# Interface edits in a nanobody designed against a RelE/StbE family toxin

The target was an addiction module toxin of the RelE/StbE family.

Target sequence: MKTSGNKTYTIKFLKNVIEKEIPALPAKIKLMVQEAIKKRLTVDPFNLGKPLCHSFRGQYRIRVSNYRIIYIINHSERKVLITAVGYRKNIYKHRRLHN

Starting nanobody, numbered sequentially along the chain: QVQLQESGGGLVQAGGSLRLSCAASGRTFSIKVMGWYRQAPGKEREFVATIDDGRGTNYADSVKGRFTISRDNAKNTVYLQMNSLKPEDTAVYYCAASRNIFSGWWLRHPDAMNYWGQGTQVTVSS

Folding the sequences together gives this model.
Amino acid sequence: MKTSGNKTYTIKFLKNVIEKEIPALPAKIKLMVQEAIKKRLTVDPFNLGKPLCHSFRGQYRIRVSNYRIIYIINHSERKVLITAVGYRKNIYKHRRLHN
Amino acid sequence: QVQLQESGGGLVQAGGSLRLSCAASGRTFSIKVMGWYRQAPGKEREFVATIDDGRGTNYADSVKGRFTISRDNAKNTVYLQMNSLKPEDTAVYYCAASRNIFSGWWLRHPDAMNYWGQGTQVTVSS
């Protein structure tokens, strides 16, 4: 049986994100981040996120309360790599473009 | 610092059962979660089941009700009882462990695991 229109993105995480940044989130924010990834980034990461510029060029972000999720999209493989999760005031400090 | 060794794989007919074991050695007190992932040829490694400190368990929907994960903390060993096996359960099964406590959804992602075993083959014939 053929299924169509059921193309979703696979989510991957940088090691620092999954080991440090996610566990450090307040419990309520962690649940909101989980839902944002499940319902938005797996479905339409390109249109639901905002492209970033300067040293983050090529990356996107979505907002979750006062927190941000930063990611890279691989459209051909339909993968989203989560490169940072953190509080909006801190997340852009001391970070380098991944690649 | 942590070594994981799987055992118990093999060939079984559809509807049969197998019990996998994974023994952890080394600095095992740092382990917060252990579990099983599997990989069929040509497919990505996928989540099967996890167990934290012997309290919380999580299962992939495809195995819920058929597989049971358990842990013997005294032996630092995790078990996967696999019942009602189907041909689609055929895969290399990997034991894995994480230093971090995560909710079940996060553990569906293999990236959450820090240590991996070598894998044991399970083949279910029709």

The structures and binding effects described here, however plausible, were computed rather than measured.

## The CDR3 loop along the target's helices

The first variant had tyrosine in place of Phe102 and aspartate in place of Ala112, both in the binder's CDR3 loop. Phe102 had rested against target Ile18 and Pro23, and Ala112 had grazed Ile18. The edits appeared to impair predicted binding, and the starting design remained the parent. The variant could not be placed reliably on the target. Added polarity near hydrophobic Ile18 may have been unfavorable, although either edit could have been responsible.

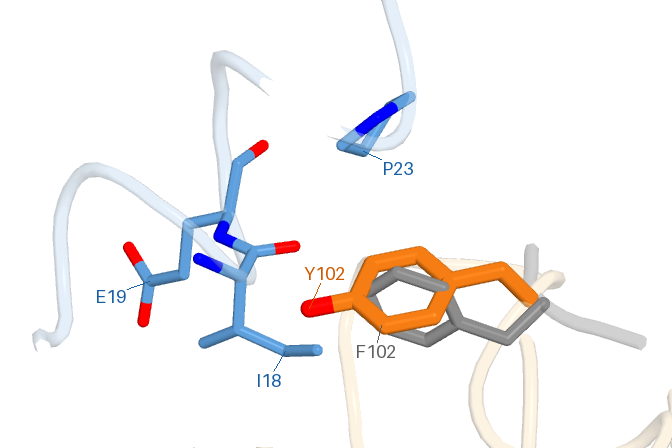
Tyrosine (orange) in place of Phe102 (gray), with target Ile18, Glu19 and Pro23 (blue), the variant being overlaid on the parent's pose. Here and below, any dashes link polar atoms that lie close in one sampled model; only those that persist from model to model count as bonds in the text.

Aspartate in place of Ala112 was next paired with threonine in place of Ser103. The original residues had made only marginal contact with target Ile18 and Gln34, respectively. Carrying these edits, the binder formed a predicted interaction weaker than the parent's, and neither was kept. No dependable pose emerged. The aspartate shared with the previous variant was a plausible cause, since a charge is costly to desolvate beside a nonpolar surface.

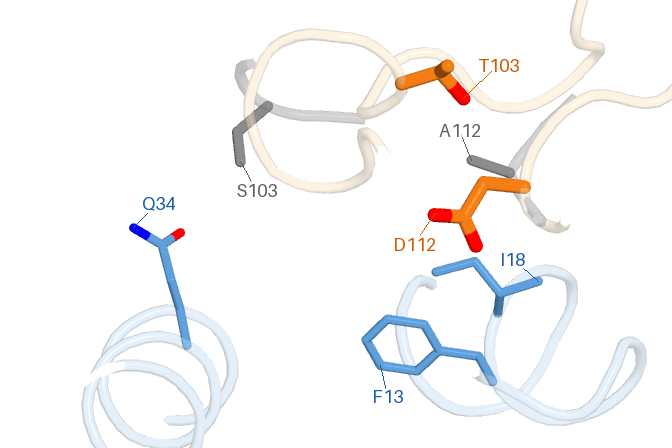
Threonine in place of Ser103 and aspartate in place of Ala112, overlaid on the parent's pose, with target Phe13, Ile18 and Gln34.

Threonine in place of Trp105 changed a residue that had lain against target Phe13, Gln34, Ile37 and Lys38. Given this edit, computed binding dropped, and the parent was retained. The variant's position on the target was uncertain, but a short threonine probably could not cover the surface spanned by the indole ring.

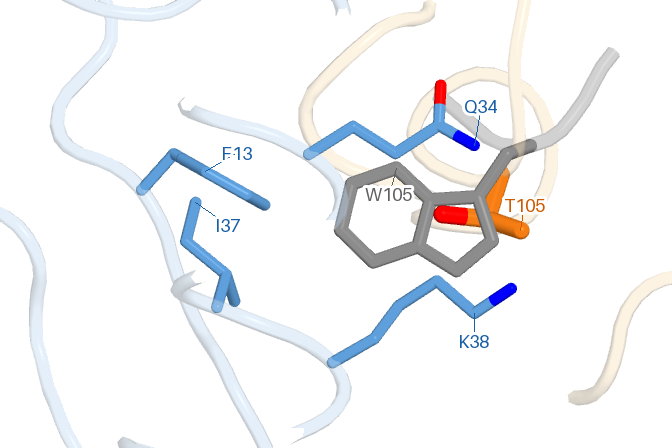
Threonine in place of Trp105, overlaid on the parent's pose, with target Phe13, Gln34, Ile37 and Lys38.

Glycine in place of Asn100 removed a side chain from a residue that had only brushed target Glu19. The edit appeared to impair modelled binding and was discarded. No reliable complex was obtained, and so faint a contact did not explain the result. Glycine may have made the loop more flexible and harder to order on binding.

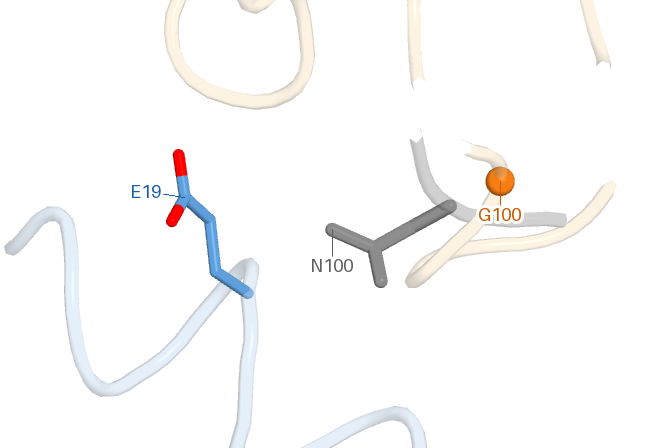
Glycine in place of Asn100, overlaid on the parent's pose, with target Glu19.

## Target Glu19 and the strand from Ile11 to Phe13

Serine in place of Asn114 shortened a binder side chain that had hydrogen-bonded to target Glu19. With this edit, the binder formed a stronger predicted interaction than the parent did, and the variant became the new parent. Ser114 made only slight contact with Glu19, while binder His109 gained contact with target Ile11. The smaller residue may have let the loop settle differently, though its own contacts did not explain the gain.

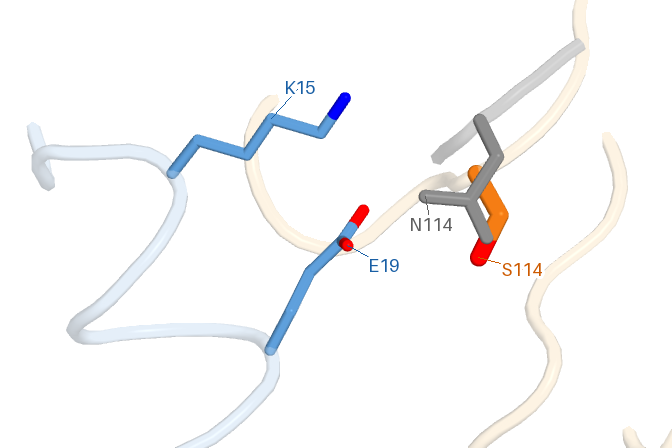
Serine in place of Asn114, with target Lys15 and Glu19.

The next variant had asparagine in place of His109, which had leaned on target Ile11 and Phe13. Predicted binding rose sharply, and the edit was carried forward. Asn109 stayed against Phe13 and formed a hydrogen bond to the backbone of Ile11. Target Lys12 also changed salt-bridge partners, from the binder's framework Glu44 to its CDR3 Asp111. The compact amide probably suited the strand's exposed backbone, where hydrogen bonding depends closely on distance and angle.

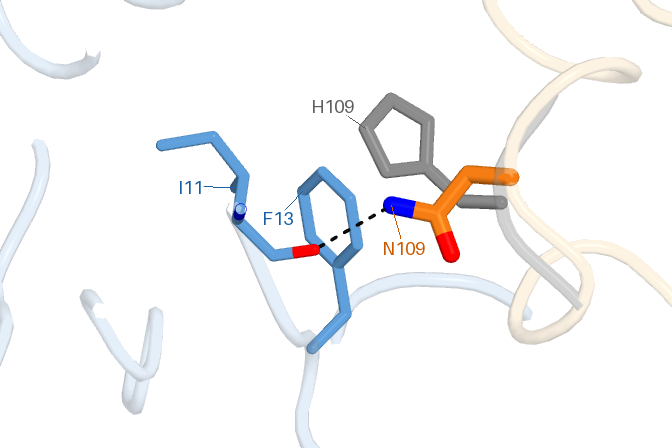
Asparagine in place of His109, with target Ile11 and Phe13.

Glutamine in place of Asn109 was then combined with asparagine in place of Met113. Asn109 had engaged target Ile11 and Phe13, whereas Met113 had scarcely reached target Glu19. The pair appeared to impair computed binding and was not adopted. Gln109 lost the backbone bond and merely grazed Phe13, and Asn113 made no lasting contact. Binder Trp105 and Trp106 gained contacts with target Phe13 and Val33, respectively, but binder Glu44 lost a salt bridge to target Lys79, Asn100 its contact with target Pro23, and Trp106 a hydrogen bond to target Gln34. Glutamine's extra methylene may have misplaced the amide, although the second edit could also have contributed.

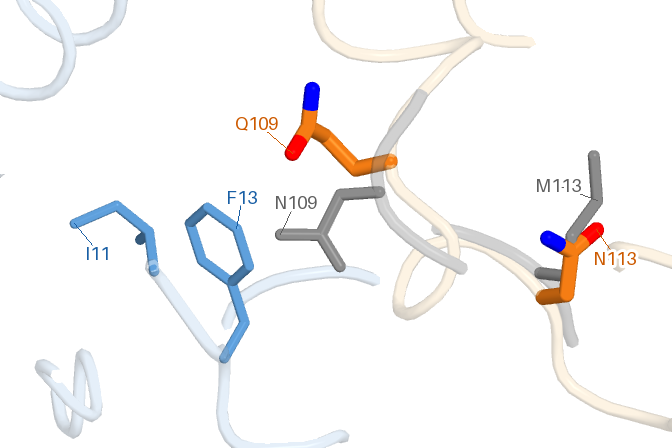
Glutamine in place of Asn109 and asparagine in place of Met113, with target Ile11 and Phe13.

A related variant had tryptophan in place of Asn109, the partner of target Ile11 and Phe13, again with asparagine in place of Met113 near target Glu19. Carrying both, the binder formed a modelled interaction far weaker than that of the parent, which was retained. Its pose was unresolved. Because the edit at 113 was shared with the preceding variant, the larger loss suggested that a bulky indole fitted especially poorly beside the strand.

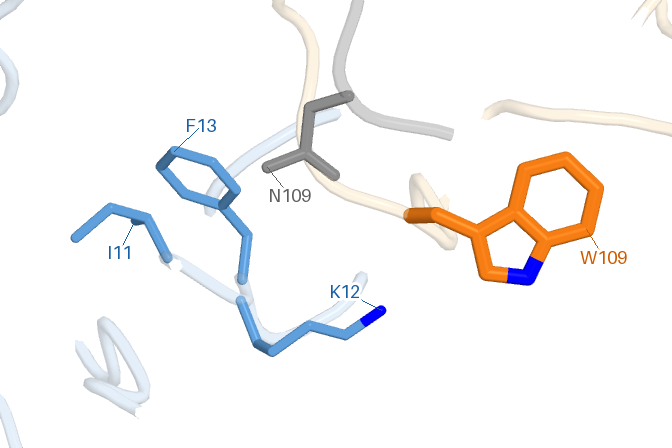
Tryptophan in place of Asn109, overlaid on the parent's pose, with target Ile11, Lys12 and Phe13.

## Polar contacts at target Lys12, Glu19 and Gln34

Lysine in place of Arg99 came together with isoleucine in place of Ser103. Arg99 had formed a salt bridge with target Glu19, and Ser103 a hydrogen bond with target Gln34. Given these edits, predicted binding dropped steeply, and both were discarded. Lys99 kept the positive charge but found no stable partner, while Ile103 bonded to Gln34 through its own backbone. Losing the guanidinium group, exchanging a small hydroxyl side chain for a larger hydrophobic one, or both might have accounted for the decline.

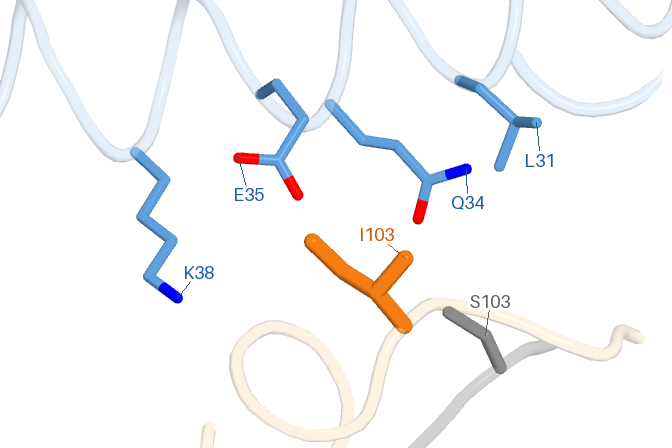
Isoleucine in place of Ser103, with target Leu31, Gln34, Glu35 and Lys38.

Another variant had threonine in place of both Ser98, which had no consistent target contact, and Ser103, which had bonded to target Gln34. The edits appeared to have essentially no effect on predicted binding, and the parent stayed. Neither threonine held a lasting contact, and the salt bridge from binder Arg99 to target Glu19 disappeared. This suggested that neither polar contact was indispensable, and that the lost bridge alone was unlikely to explain the preceding result.

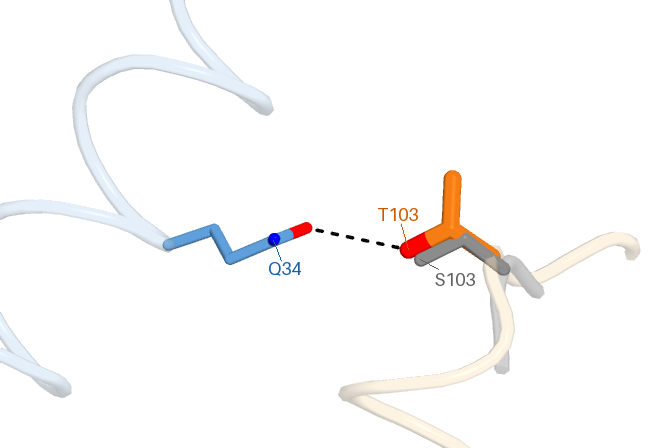
Threonine in place of Ser103, with target Gln34.

Histidine in place of Asp111 altered a residue that had paired with target Lys12, hydrogen-bonded to the backbone of target Phe13 and nestled against that residue. Carrying this single edit, the binder formed a much weaker computed interaction than the parent, so aspartate was kept. No trustworthy pose was found. Histidine lacks the negative charge needed for the salt bridge, and its ring probably could not reproduce the carboxylate's fit to the backbone.

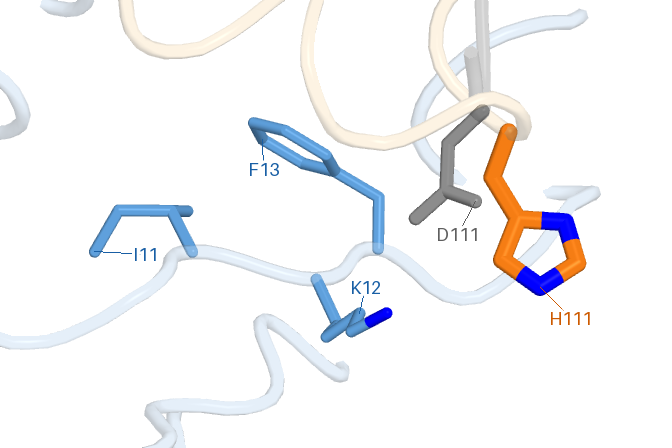
Histidine in place of Asp111, with target Ile11, Lys12 and Phe13.

Serine in place of Trp105 was tested with glutamate in place of Ser114. In this parent, Trp105 covered target Gln34, Ile37 and Lys38, and Ser114 hydrogen-bonded to target Glu19. Modelled binding fell markedly, and the variant was set aside. Its binding mode could not be established. Removing the indole likely cost packing, as inferred for threonine earlier, and Glu114 may have repelled target Glu19, but the two effects were not separated.

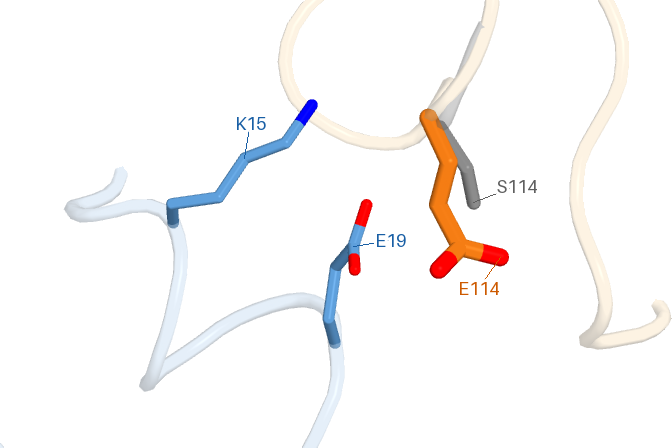
Glutamate in place of Ser114, overlaid on the parent's pose, with target Lys15 and Glu19.

Threonine in place of Ser103, a hydrogen-bond partner of target Gln34, was then examined alone. It appeared to leave predicted binding about unchanged and was not carried forward. Thr103 kept the bond to Gln34, so the added methyl group seemed to be tolerated. This pointed further toward Asp112 as the liability in the second variant, although that variant had a different parent.

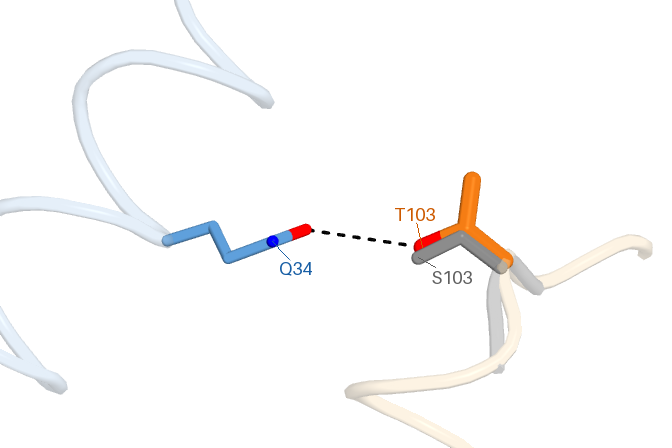
Threonine in place of Ser103, shown with target Gln34.

Asparagine in place of Ser114 restored the starting residue where serine had been bonding to target Glu19. With this reversion, the binder formed a weaker predicted interaction than the parent, and serine stayed. Asn114 also hydrogen-bonded to Glu19, so the contacts did not explain the difference. Serine had now been favored in two backgrounds, perhaps because of its smaller size.

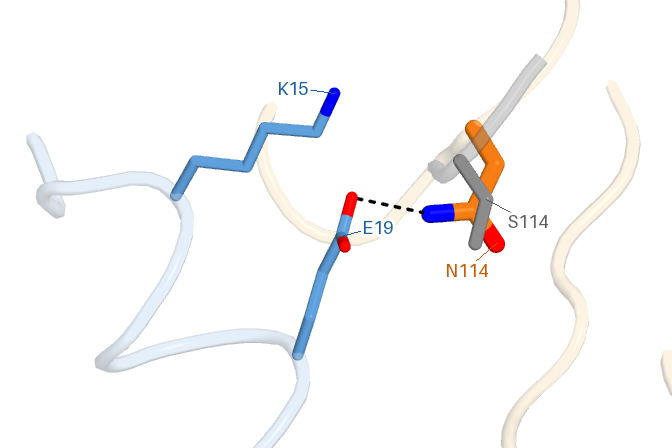
Asparagine in place of Ser114, with target Lys15 and Glu19.

## The hydrophobic patch around target Ile18, Ile22 and Ile37

Proline in place of Gly104 was combined with phenylalanine in place of Trp106. Gly104 had made no persistent contact, whereas Trp106 had sat among target Phe13, Ile18, Ile22, Gln34 and Ile37 and hydrogen-bonded to Gln34. Given these edits, computed binding rose, and the variant became the parent. Phe106 touched the same residues without the hydrogen bond, and Pro104 had no regular target partner. The backbones of binder Ile101 and Ser103 gained hydrogen bonds to target Lys30 and Gln34, respectively, and binder Phe102 reached Lys30. Binder Trp105 lost contact with target Gln34, as did Asn109 with target Phe13. Proline may have stiffened the loop, and the smaller ring may have let it seat more closely, but neither edit was tested alone.

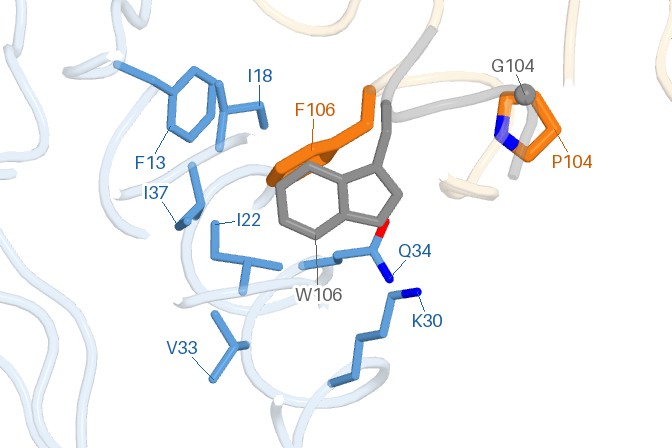
Phenylalanine in place of Trp106 and proline in place of Gly104, with target Phe13, Ile18, Ile22, Lys30, Val33, Gln34 and Ile37.

Threonine in place of Phe102 was paired with leucine in place of Phe106. Phe102 had contacted target Ile18, Pro23, Lys30 and Gln34, and Phe106 had contacted target Phe13, Ile18, Ile22, Gln34 and Ile37. The edits appeared to impair predicted binding severely and were not kept. Thr102 made no sustained contact, and Leu106 reached only Phe13. Binder Ile101 and Ser103 lost their backbone bonds, and Trp105 lost contact with target Thr42. New contacts from binder Asn100, Ile101 and Asn109 to the target's Glu19 backbone, Ile18 and Phe13, respectively, did not compensate. Without the two rings, the loop probably could no longer fill the patch and shifted.

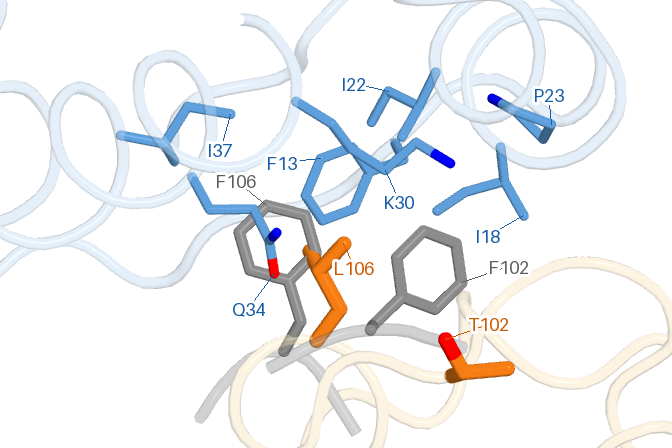
Leucine in place of Phe106 and threonine in place of Phe102, with target Phe13, Ile18, Ile22, Pro23, Lys30, Gln34 and Ile37.

## The whole interface

The best design carried proline in place of Gly104, phenylalanine in place of Trp106, asparagine in place of His109 and serine in place of Asn114. Its interface was modelled with confidence, and its predicted binding was far better than that of the starting nanobody.

Final sequence: QVQLQESGGGLVQAGGSLRLSCAASGRTFSIKVMGWYRQAPGKEREFVATIDDGRGTNYADSVKGRFTISRDNAKNTVYLQMNSLKPEDTAVYYCAASRNIFSPWFLRNPDAMSYWGQGTQVTVSS

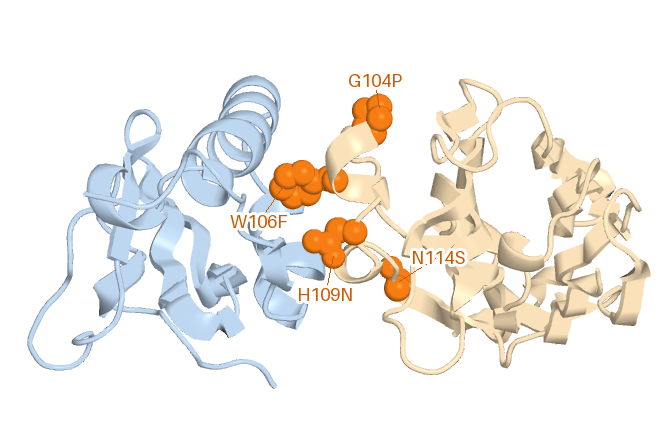
The final complex, with the target pale blue, the binder pale orange and the side chains that differ from the start as orange spheres.

The predictions favored a CDR3 that joined aromatic packing on the target's helices to hydrogen bonding along its strand. Binder Phe102, Trp105 and Phe106 supplied the packing, and phenylalanine at 106 with proline at 104 was preferred to tryptophan with glycine. Along the strand, the models favored a short amide at binder position 109 for the target's Ile11 backbone, and a carboxylate at 111 for target Lys12 and the Phe13 backbone. Small, neutral serine was preferred at 114, facing target Glu19 together with binder Arg99, while 103 accepted serine or threonine beside target Gln34.

The predictions disfavored glycine at binder position 100, a small polar residue at 105 and histidine at 111. On the less certain evidence of paired edits, they also argued against removing the rings at 102 and 106, tyrosine at 102, acidic residues at 112 or 114, glutamine or tryptophan at 109 with asparagine at 113, and lysine at 99 with isoleucine at 103.